Nanobody design against a DUF1902 protein from Rhodoferax

A lone tryptophan is the only aromatic residue in the patch considered here, on the DUF1902 domain-containing protein of Rhodoferax sp. It sits on a strand, in a site that mixes small hydrophobic side chains with acidic ones and extends onto a helical surface.

Target sequence: MYRVGFPGWKIAARAGFPLHLRVAVHHDPEVDVYWATSTDLRGLVVEAKTMDALVNEVQCGIDTLLEDMFPSSAPIQPVTDLRIDRSVCAA

Starting nanobody: QVQLQESGGGLVQAGGSLRLSCAASGHTSSIKIVGWFRQAPGKEREFVGAIYLLSGRTSYADSVKDRFTISRDNAKNTVYLEMNNLKPEDTAVYYCAAMKNSIDYFGNEKLYDYWGQGTQVTVSS

Structure prediction before any mutation:
């Protein structure tokens, strides 16, 4: 399984190898907005009011960025790992 | 479908200020980011700045940082570009554009799903 951003990952993606993508989830308490980023897929910065909406925004953002990188290719759908930022869990 | 309409363009002297508006209509709940672009005669269109509609977080091109401010009024479905200390090189047609996904590649025009028709800003010396 290839991680998005690992050397050669674009070739593995075109060859149909399964891809892995890490996504970090954060919460901004001042505006009460959840947001998600990925060090594996730069440019993925999505926001939502709820975690359910955030998961949807993450999927849509990934699809958008990958379609931009792989125009005219079959859709690429990596396995996404969500990690919760510790700052989201208030004491 | 979302329609965007810019307004507030015009002629201003160098050092002056203008505020542009971008009014959105139609299915406005589908848009997440509004960006501002500008195109001077004979030049490629360039990114000016953008705002996340939900959080209000903004980003600006280096050339306008500290002079331009983007804000939004979600109740009116309107985004503003407040331009201060204007220079002749700011003369351009200014466009607003909207993105259905919240992606941090604000300068990539291909990611914007809807575009306004543009408003002329002319800064005289």
């Amino acid at each position: 399984m290839y991680r998005v951003g690992f050397p050669g990952w674009k070739i593995a993606a075109r060859a149909g190898f399964p891809l892995h993508l890490r996504v970090a989830v954060h919460h901004d308490p001042e505006v009460d907005v959840y947001w998600a980023t990925s060090t594996d897929l730069r440019g993925l910065v999505v926001e939502a009011k709820t975690m359910d909406a955030l998961v949807n925004e993450v999927q849509c953002g990934i699809d958008t960025l990958l379609e931009d990188m792989f125009p005219s290719s079959a859709p690429i759908q990596p396995v996404t790992d969500l990690r919760i930022d510790r700052s989201v869990c208030a004491a | 479908q979302v329609q965007l309409q810019e307004s507030g363009g015009g002629l201003v002297q160098a050092g002056g200020s203008l505020r542009l508006s971008c009014a959105a209509s139609g299915h406005t709940s589908s848009i997440k980011i509004v960006g501002w672009f500008r195109q001077a005669p004979g030049k490629e269109r360039e990114f000016v700045g953008a705002i996340y509609l939900l959080s209000g977080r903004t980003s600006y091109a280096d050339s306008v940082k500290d002079r331009f401010t983007i804000s939004r009024d979600n109740a009116k479905n309107t985004v503003y570009l407040e331009m201060n200390n204007l220079k002749p090189e700011d003369t351009a047609v200014y466009y607003c554009a909207a993105m259905k996904n919240s992606i941090d590649y604000f300068g990539n025009e291909k990611l914007y799903d809807y575009w306004g028709q543009g408003t002329q800003v002319t800064v005289s010396s």

Every structure and verdict on binding here comes from computation, with no experiment behind it. Residues are numbered sequentially along each chain, not by an antibody scheme. Each step makes one or more swaps in the baseline, the best design so far, which at first is the starting nanobody.

True or false: the CDR2 swap Y52→W changes predicted binding very little. True. Neither the starting nanobody nor the variant settles into a reliable position on the target, so there are no contacts to compare. A larger ring here does not by itself establish an interface, and Y52 stays.

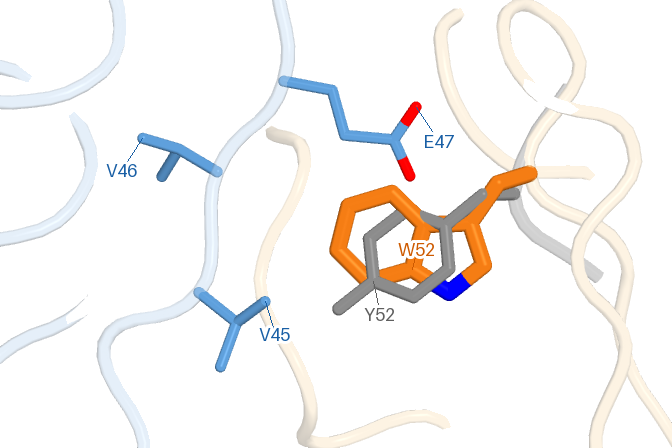
Y52→W is shown with target V45, V46 and E47, with the old side chain in gray, the new one in orange and target residues in blue. The close-ups each come from a single predicted structure, whose polar contacts are dashed; the description keeps to bonds found in a majority of the models.

Would making S55→R in CDR2, with S102→Y and I103→W in CDR3, improve predicted binding? Yes, and by a wide margin. A well-defined complex appears. The nanobody's R55 lies against target V33, W35 and E47, forming both a salt bridge and a backbone hydrogen bond with E47. Its Y102 covers the strand residues V45, V46 and E47 and hydrogen-bonds to the E47 backbone, while its W103 rests on T64, L65 and D68 of the helical surface.

Arginine plausibly suits a spot where an acid adjoins hydrophobic groups, and the aromatic rings offer broad surfaces for packing. Because the swaps arrive together, none can claim the gain alone. All three enter the baseline.

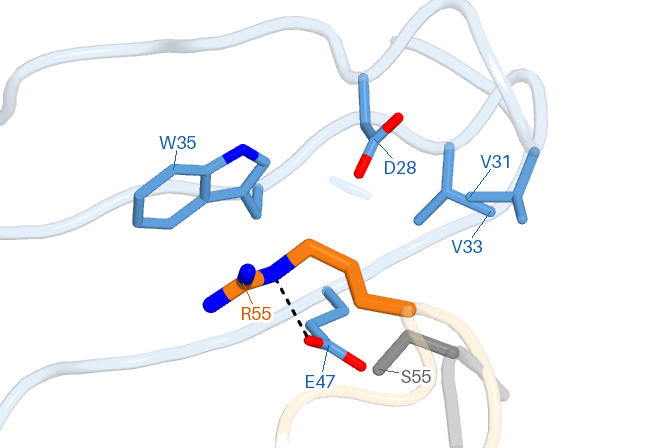
S55→R is shown with target D28, V31, V33, W35 and E47.

Is the L54→Q variant predicted to bind more strongly than this baseline? No, far more weakly. L54, in CDR2, nestles against target V33, E47, A48 and K49, and with glutamine the model can no longer place the nanobody reliably. A polar amide is probably a poor substitute against valine, alanine and the carbon stretches of the charged side chains. L54 is kept.

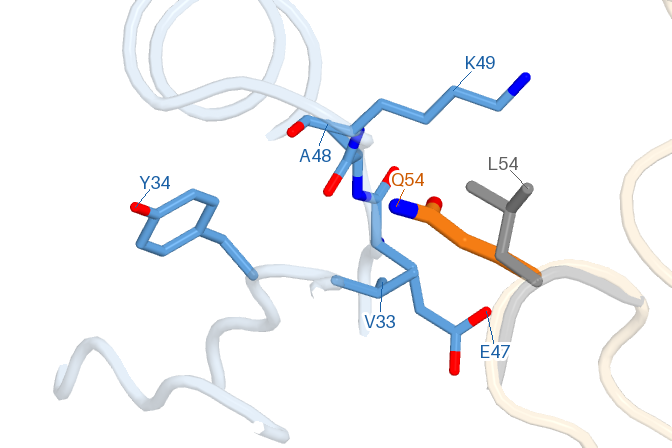
L54→Q, overlaid on the baseline's pose, is shown with target V33, E47, A48 and K49.

True or false: Y52→W, combined with K100→R and N101→H in CDR3, leaves predicted binding much as it is. False; it deteriorates sharply. In the baseline, Y52 leans on target V45 and E47, while K100 and N101 make no consistent contact. The variant has no dependable binding position. The contacts cast suspicion on the tryptophan, but this step cannot separate the swaps, and all are discarded.

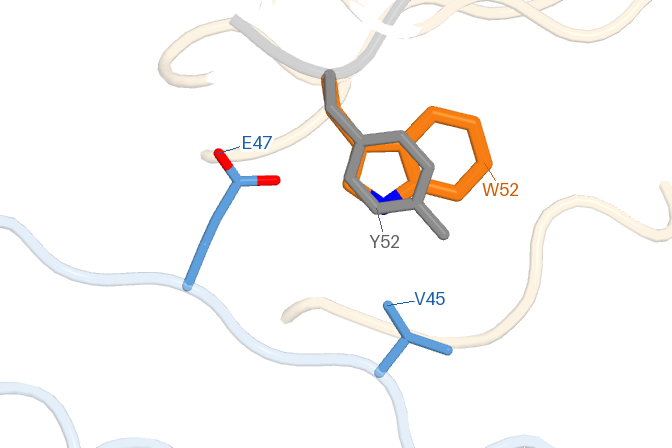
Y52→W, from the combined variant, is shown with target V45 and E47.

Would Y52→W alone improve on the baseline's predicted binding? No, it is a major setback. The tyrosine's packing on target V45 and E47 gives way to an uncertain complex, without any help from the CDR3 swaps. The larger indole may not fit the space beside the strand. The same swap looks neutral in the starting nanobody, presumably because that design has no defined interface to lose. Y52 stays.

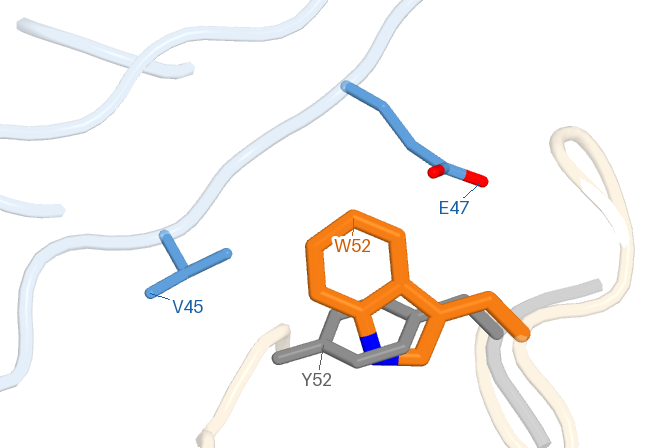
Y52→W, as a single swap, is shown with target V45 and E47.

Is a variant with L54→F, R55→N and Y102→P expected to be a stronger binder? No, a much weaker one. All three original residues touch target E47, and the variant finds no reliable pose. Phenylalanine adds bulk, asparagine cannot form R55's salt bridge, and proline gives up Y102's aromatic surface while constraining the loop. Any of these could be responsible, and none is adopted.

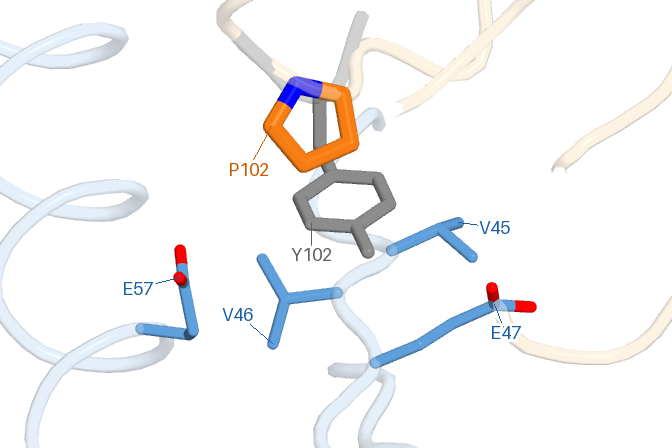
Y102→P, overlaid on the baseline's pose, is shown with target V45, V46, E47 and E57.

True or false: D104→G in CDR3 makes little difference to predicted binding. False; it falls steeply. D104 only rests against G43, in a target loop, yet with glycine the whole placement becomes uncertain. That modest contact hardly explains the loss. One possibility is that glycine loosens the stretch of CDR3 that presents Y102 and W103. The aspartate remains.

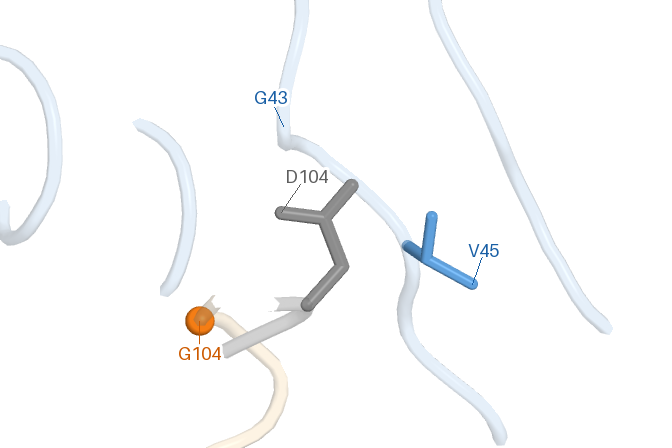
D104→G, overlaid on the baseline's pose, is shown with target G43 and V45.

Would L54→V give a better predicted binder? No, a far poorer one. Leucine's contacts with target V33, E47, A48 and K49 are replaced by no clear pose at all. Valine is hydrophobic too, but it is shorter and branches next to the backbone. Together with the glutamine result, this suggests that the spot needs leucine's shape as well as its nonpolar character. The baseline stands.

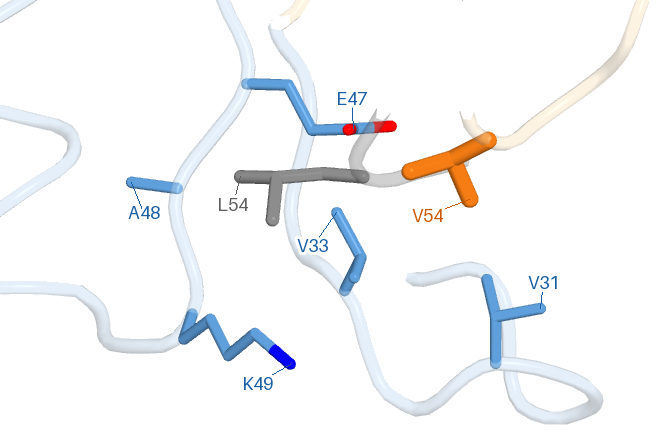
L54→V is shown with target V31, V33, E47, A48 and K49.

Does combining K32→G in CDR1 with Y52→W and L54→I strengthen predicted binding? No, it weakens it greatly. The baseline's K32 forms a salt bridge with E57 on a target helix, which glycine cannot do, and the packing of Y52 and L54 can no longer be traced in an unresolved complex. Since Y52→W is damaging enough alone, the step says little about the other swaps. All are dropped.

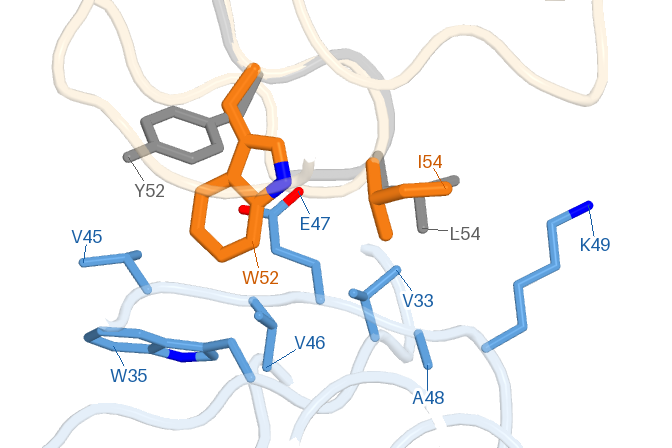
L54→I and Y52→W, overlaid on the baseline's pose, are shown with target V33, W35 and V45 through K49.

True or false: F106→L in CDR3 has little effect on predicted binding. True. Neither side chain keeps up a contact with the target, which probably explains the tolerance. Elsewhere, the nanobody's Y102 picks up a contact with target E57 and its D104 with target V45, but these bring no clear advantage. F106 stays in the baseline.

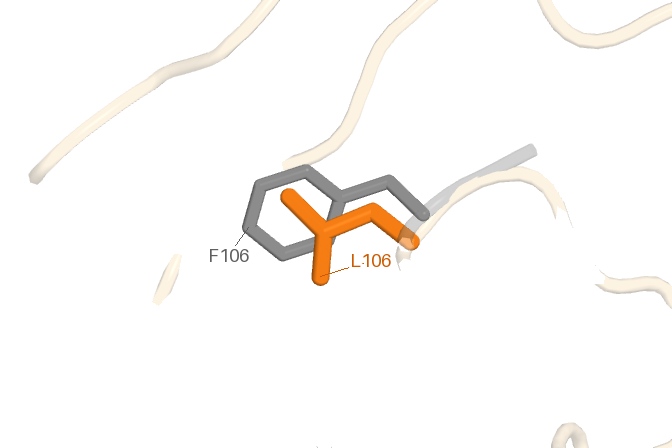
F106→L is shown with no target residue close enough to be drawn.

Would Y52→V, L54→K and D104→N together improve the predicted interaction? No, they set it back badly, leaving no trustworthy pose. Valine removes the ring that lies on target V45 and E47, lysine brings a positive charge to leucine's place beside target K49, and asparagine neutralizes the residue touching target G43. Each is a plausible cause, the blame cannot be divided, and the baseline is unchanged.

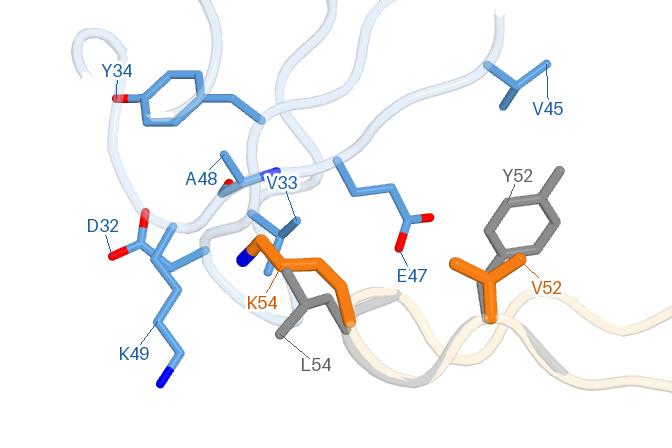
L54→K and Y52→V, overlaid on the baseline's pose, are shown with target V33, V45, E47, A48 and K49.

Is the R55→Y variant a stronger binder in the model? No, it is far weaker. Arginine packs against target V33 and W35 while pairing with E47, whereas the tyrosine variant cannot be placed with confidence. A ring might seem a good partner for W35, but it has no positive charge for E47 and may be too rigid for the space. R55 is retained.

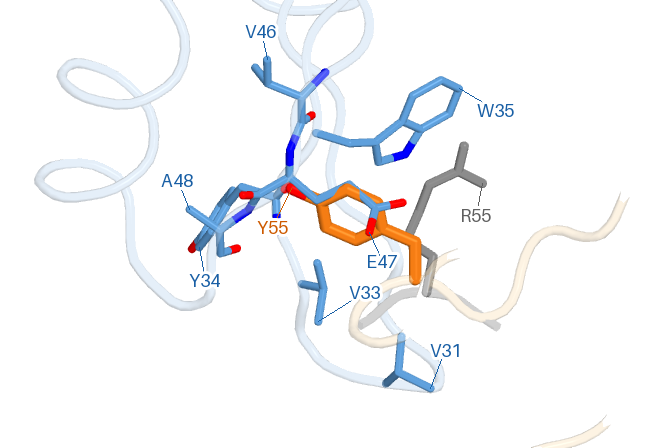
R55→Y, overlaid on the baseline's pose, is shown with target V31, V33, W35 and E47.

True or false: predicted binding is nearly indifferent to L54→T. False; it worsens severely, and the defined pose is lost. Threonine is short and branched like valine, and polar like glutamine. It probably cannot cover target V33, E47, A48 and K49 as leucine does, so L54 again stays.

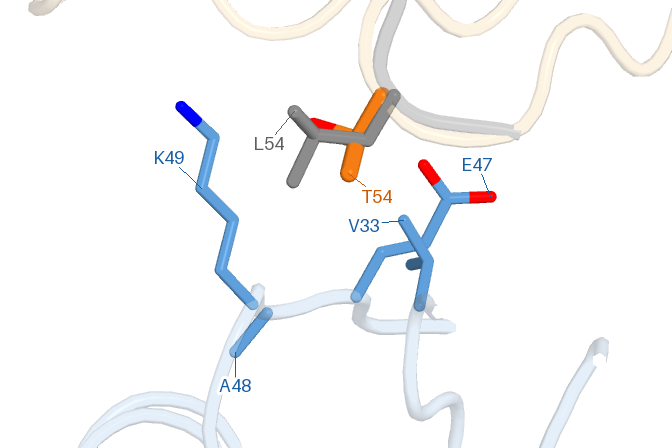
L54→T, overlaid on the baseline's pose, is shown with target V33, E47, A48 and K49.

Would L111→K in CDR3 improve predicted binding? Yes, greatly. The leucine has no lasting contact with the target, but the lysine forms a salt bridge with D68, the helical residue that the nanobody's W103 already touches. Its long, positively charged side chain seems to secure this part of the interface by supplying a partner for the acid. K111 joins the baseline.

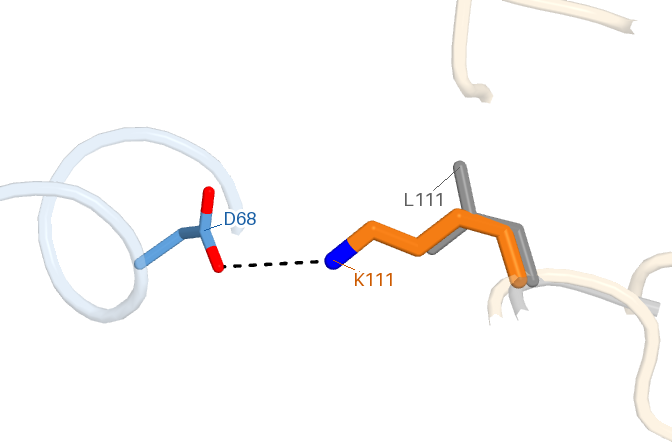
L111→K is shown with target D68.

Is a variant carrying K32→D, Y52→K and Y102→I predicted to outdo the new baseline? No, it is much weaker and has no settled pose. Aspartate puts a negative charge where K32 pairs with target E57, which could turn attraction into repulsion. The other swaps remove both tyrosine rings that lie on target V45 and E47. Their separate effects are unknown, and none is carried forward.

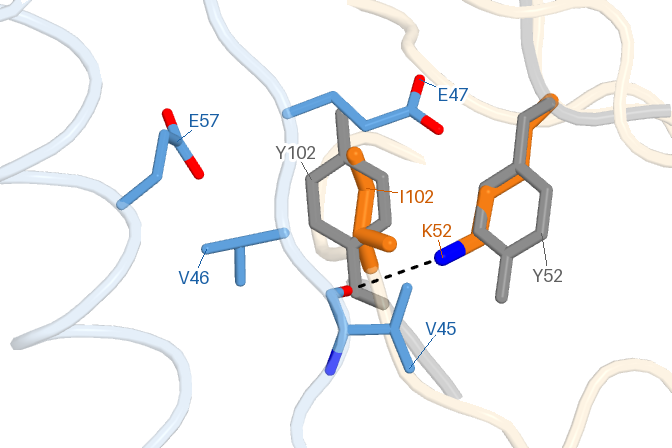
Y102→I and Y52→K are shown with target V45, V46, E47 and E57.

True or false: Y105→D in CDR3 barely alters predicted binding. False; it improves, though less dramatically than with L111→K. Neither tyrosine nor aspartate makes a steady contact here. Instead, the nanobody's L54 gains a backbone hydrogen bond to target E47, and its N101 comes to rest on target T64. The effect appears indirect, perhaps a shift in how the loops sit, and the contacts do not reveal its cause. D105 enters the baseline.

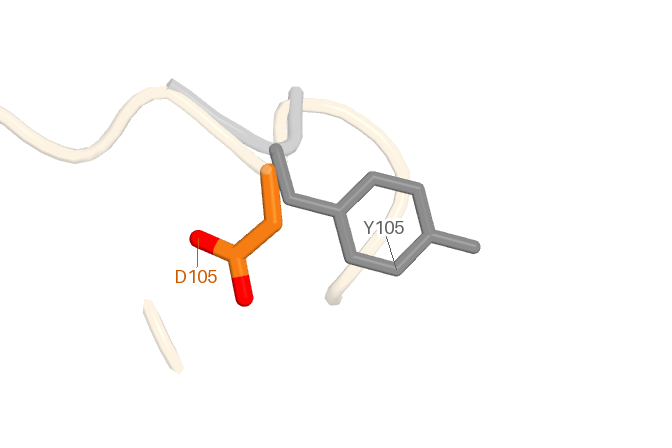
Y105→D is shown with no target residue near enough to appear.

Would R55→K make the baseline a better predicted binder? No, it is a large step backward. Lysine keeps the positive charge, yet the pose that holds R55 against target V33, W35 and E47 is no longer dependable. Charge alone seems insufficient. Arginine's flat guanidinium group may be better able to lie against tryptophan while engaging glutamate, and R55 stays.

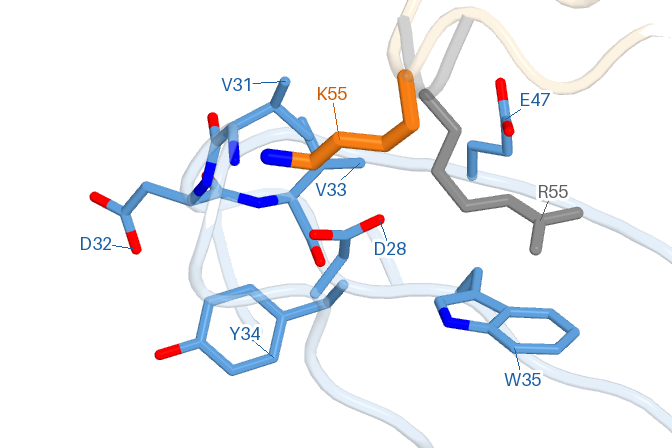
R55→K, overlaid on the baseline's pose, is shown with target D28, V33, W35 and E47.

Is the variant with K32→R, Y52→F and R55→G expected to bind more strongly? No, it is plainly weaker, although it keeps a defined pose. The nanobody's R32 only grazes target E57, where lysine makes a salt bridge. F52 preserves tyrosine's packing on target V45 and E47. G55 keeps the backbone hydrogen bond to E47 but loses the side-chain contacts, and L54 loses its own backbone bond to that residue.

Meanwhile, the nanobody's R57 takes up packing on target W35 and a salt bridge with E47. Glycine may leave room for this stand-in arginine where lysine and tyrosine do not, which could explain why the pose survives. The loss cannot be assigned to one swap, and all three are rejected.

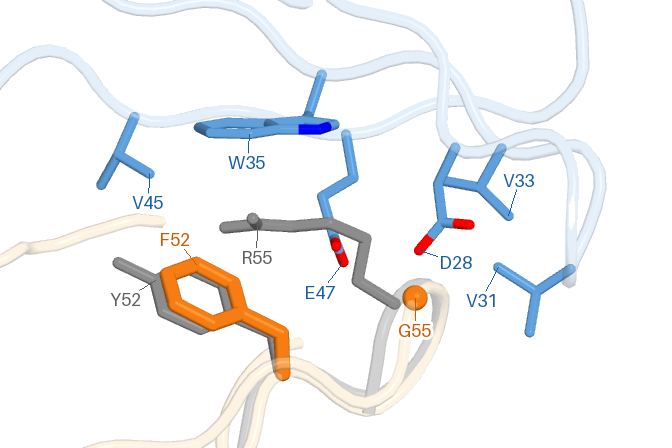
R55→G and Y52→F are shown with target V33, W35, V45 and E47.

The best design overall carries S55→R, S102→Y, I103→W, Y105→D and L111→K. It has a confidently modelled interface and is predicted to bind far better than the starting nanobody.

Final nanobody: QVQLQESGGGLVQAGGSLRLSCAASGHTSSIKIVGWFRQAPGKEREFVGAIYLLRGRTSYADSVKDRFTISRDNAKNTVYLEMNNLKPEDTAVYYCAAMKNYWDDFGNEKKYDYWGQGTQVTVSS

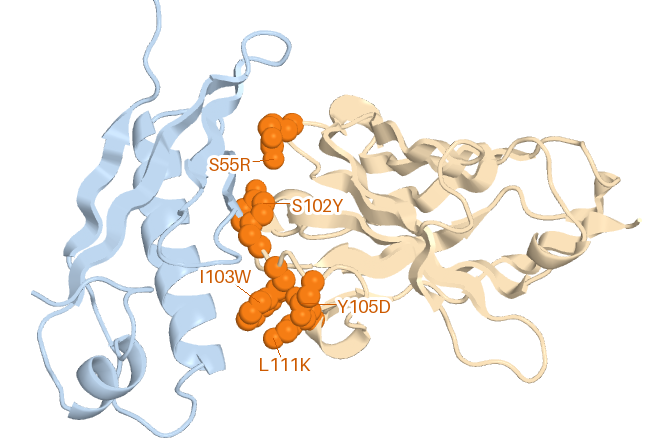
The final complex is shown with the target in pale blue, the nanobody in pale orange and the side chains that differ from the start as orange spheres.

The predictions favor a binder that surrounds target E47 and covers the hydrophobic strand residues around it. In CDR2, that means arginine at 55 to span V33, W35 and E47, leucine at 54 against V33, A48 and K49, and a tyrosine-sized ring at 52 over V45. In CDR3, the favored design lays tyrosine at 102 along V45 to E47 and tryptophan at 103 on T64, L65 and D68, with N101 touching T64 and aspartate at 104 beside G43.

The target's helical acids are best met by lysines, at binder position 111 for D68 and, on less direct evidence, at 32 for E57. Aspartate at 105 helps without steady contact, while 106 tolerates leucine. The predictions argue against tryptophan at 52, shorter or polar residues at 54, lysine or tyrosine at 55, and glycine at 104. Around E47, even a chemically similar replacement can cost the modelled interface.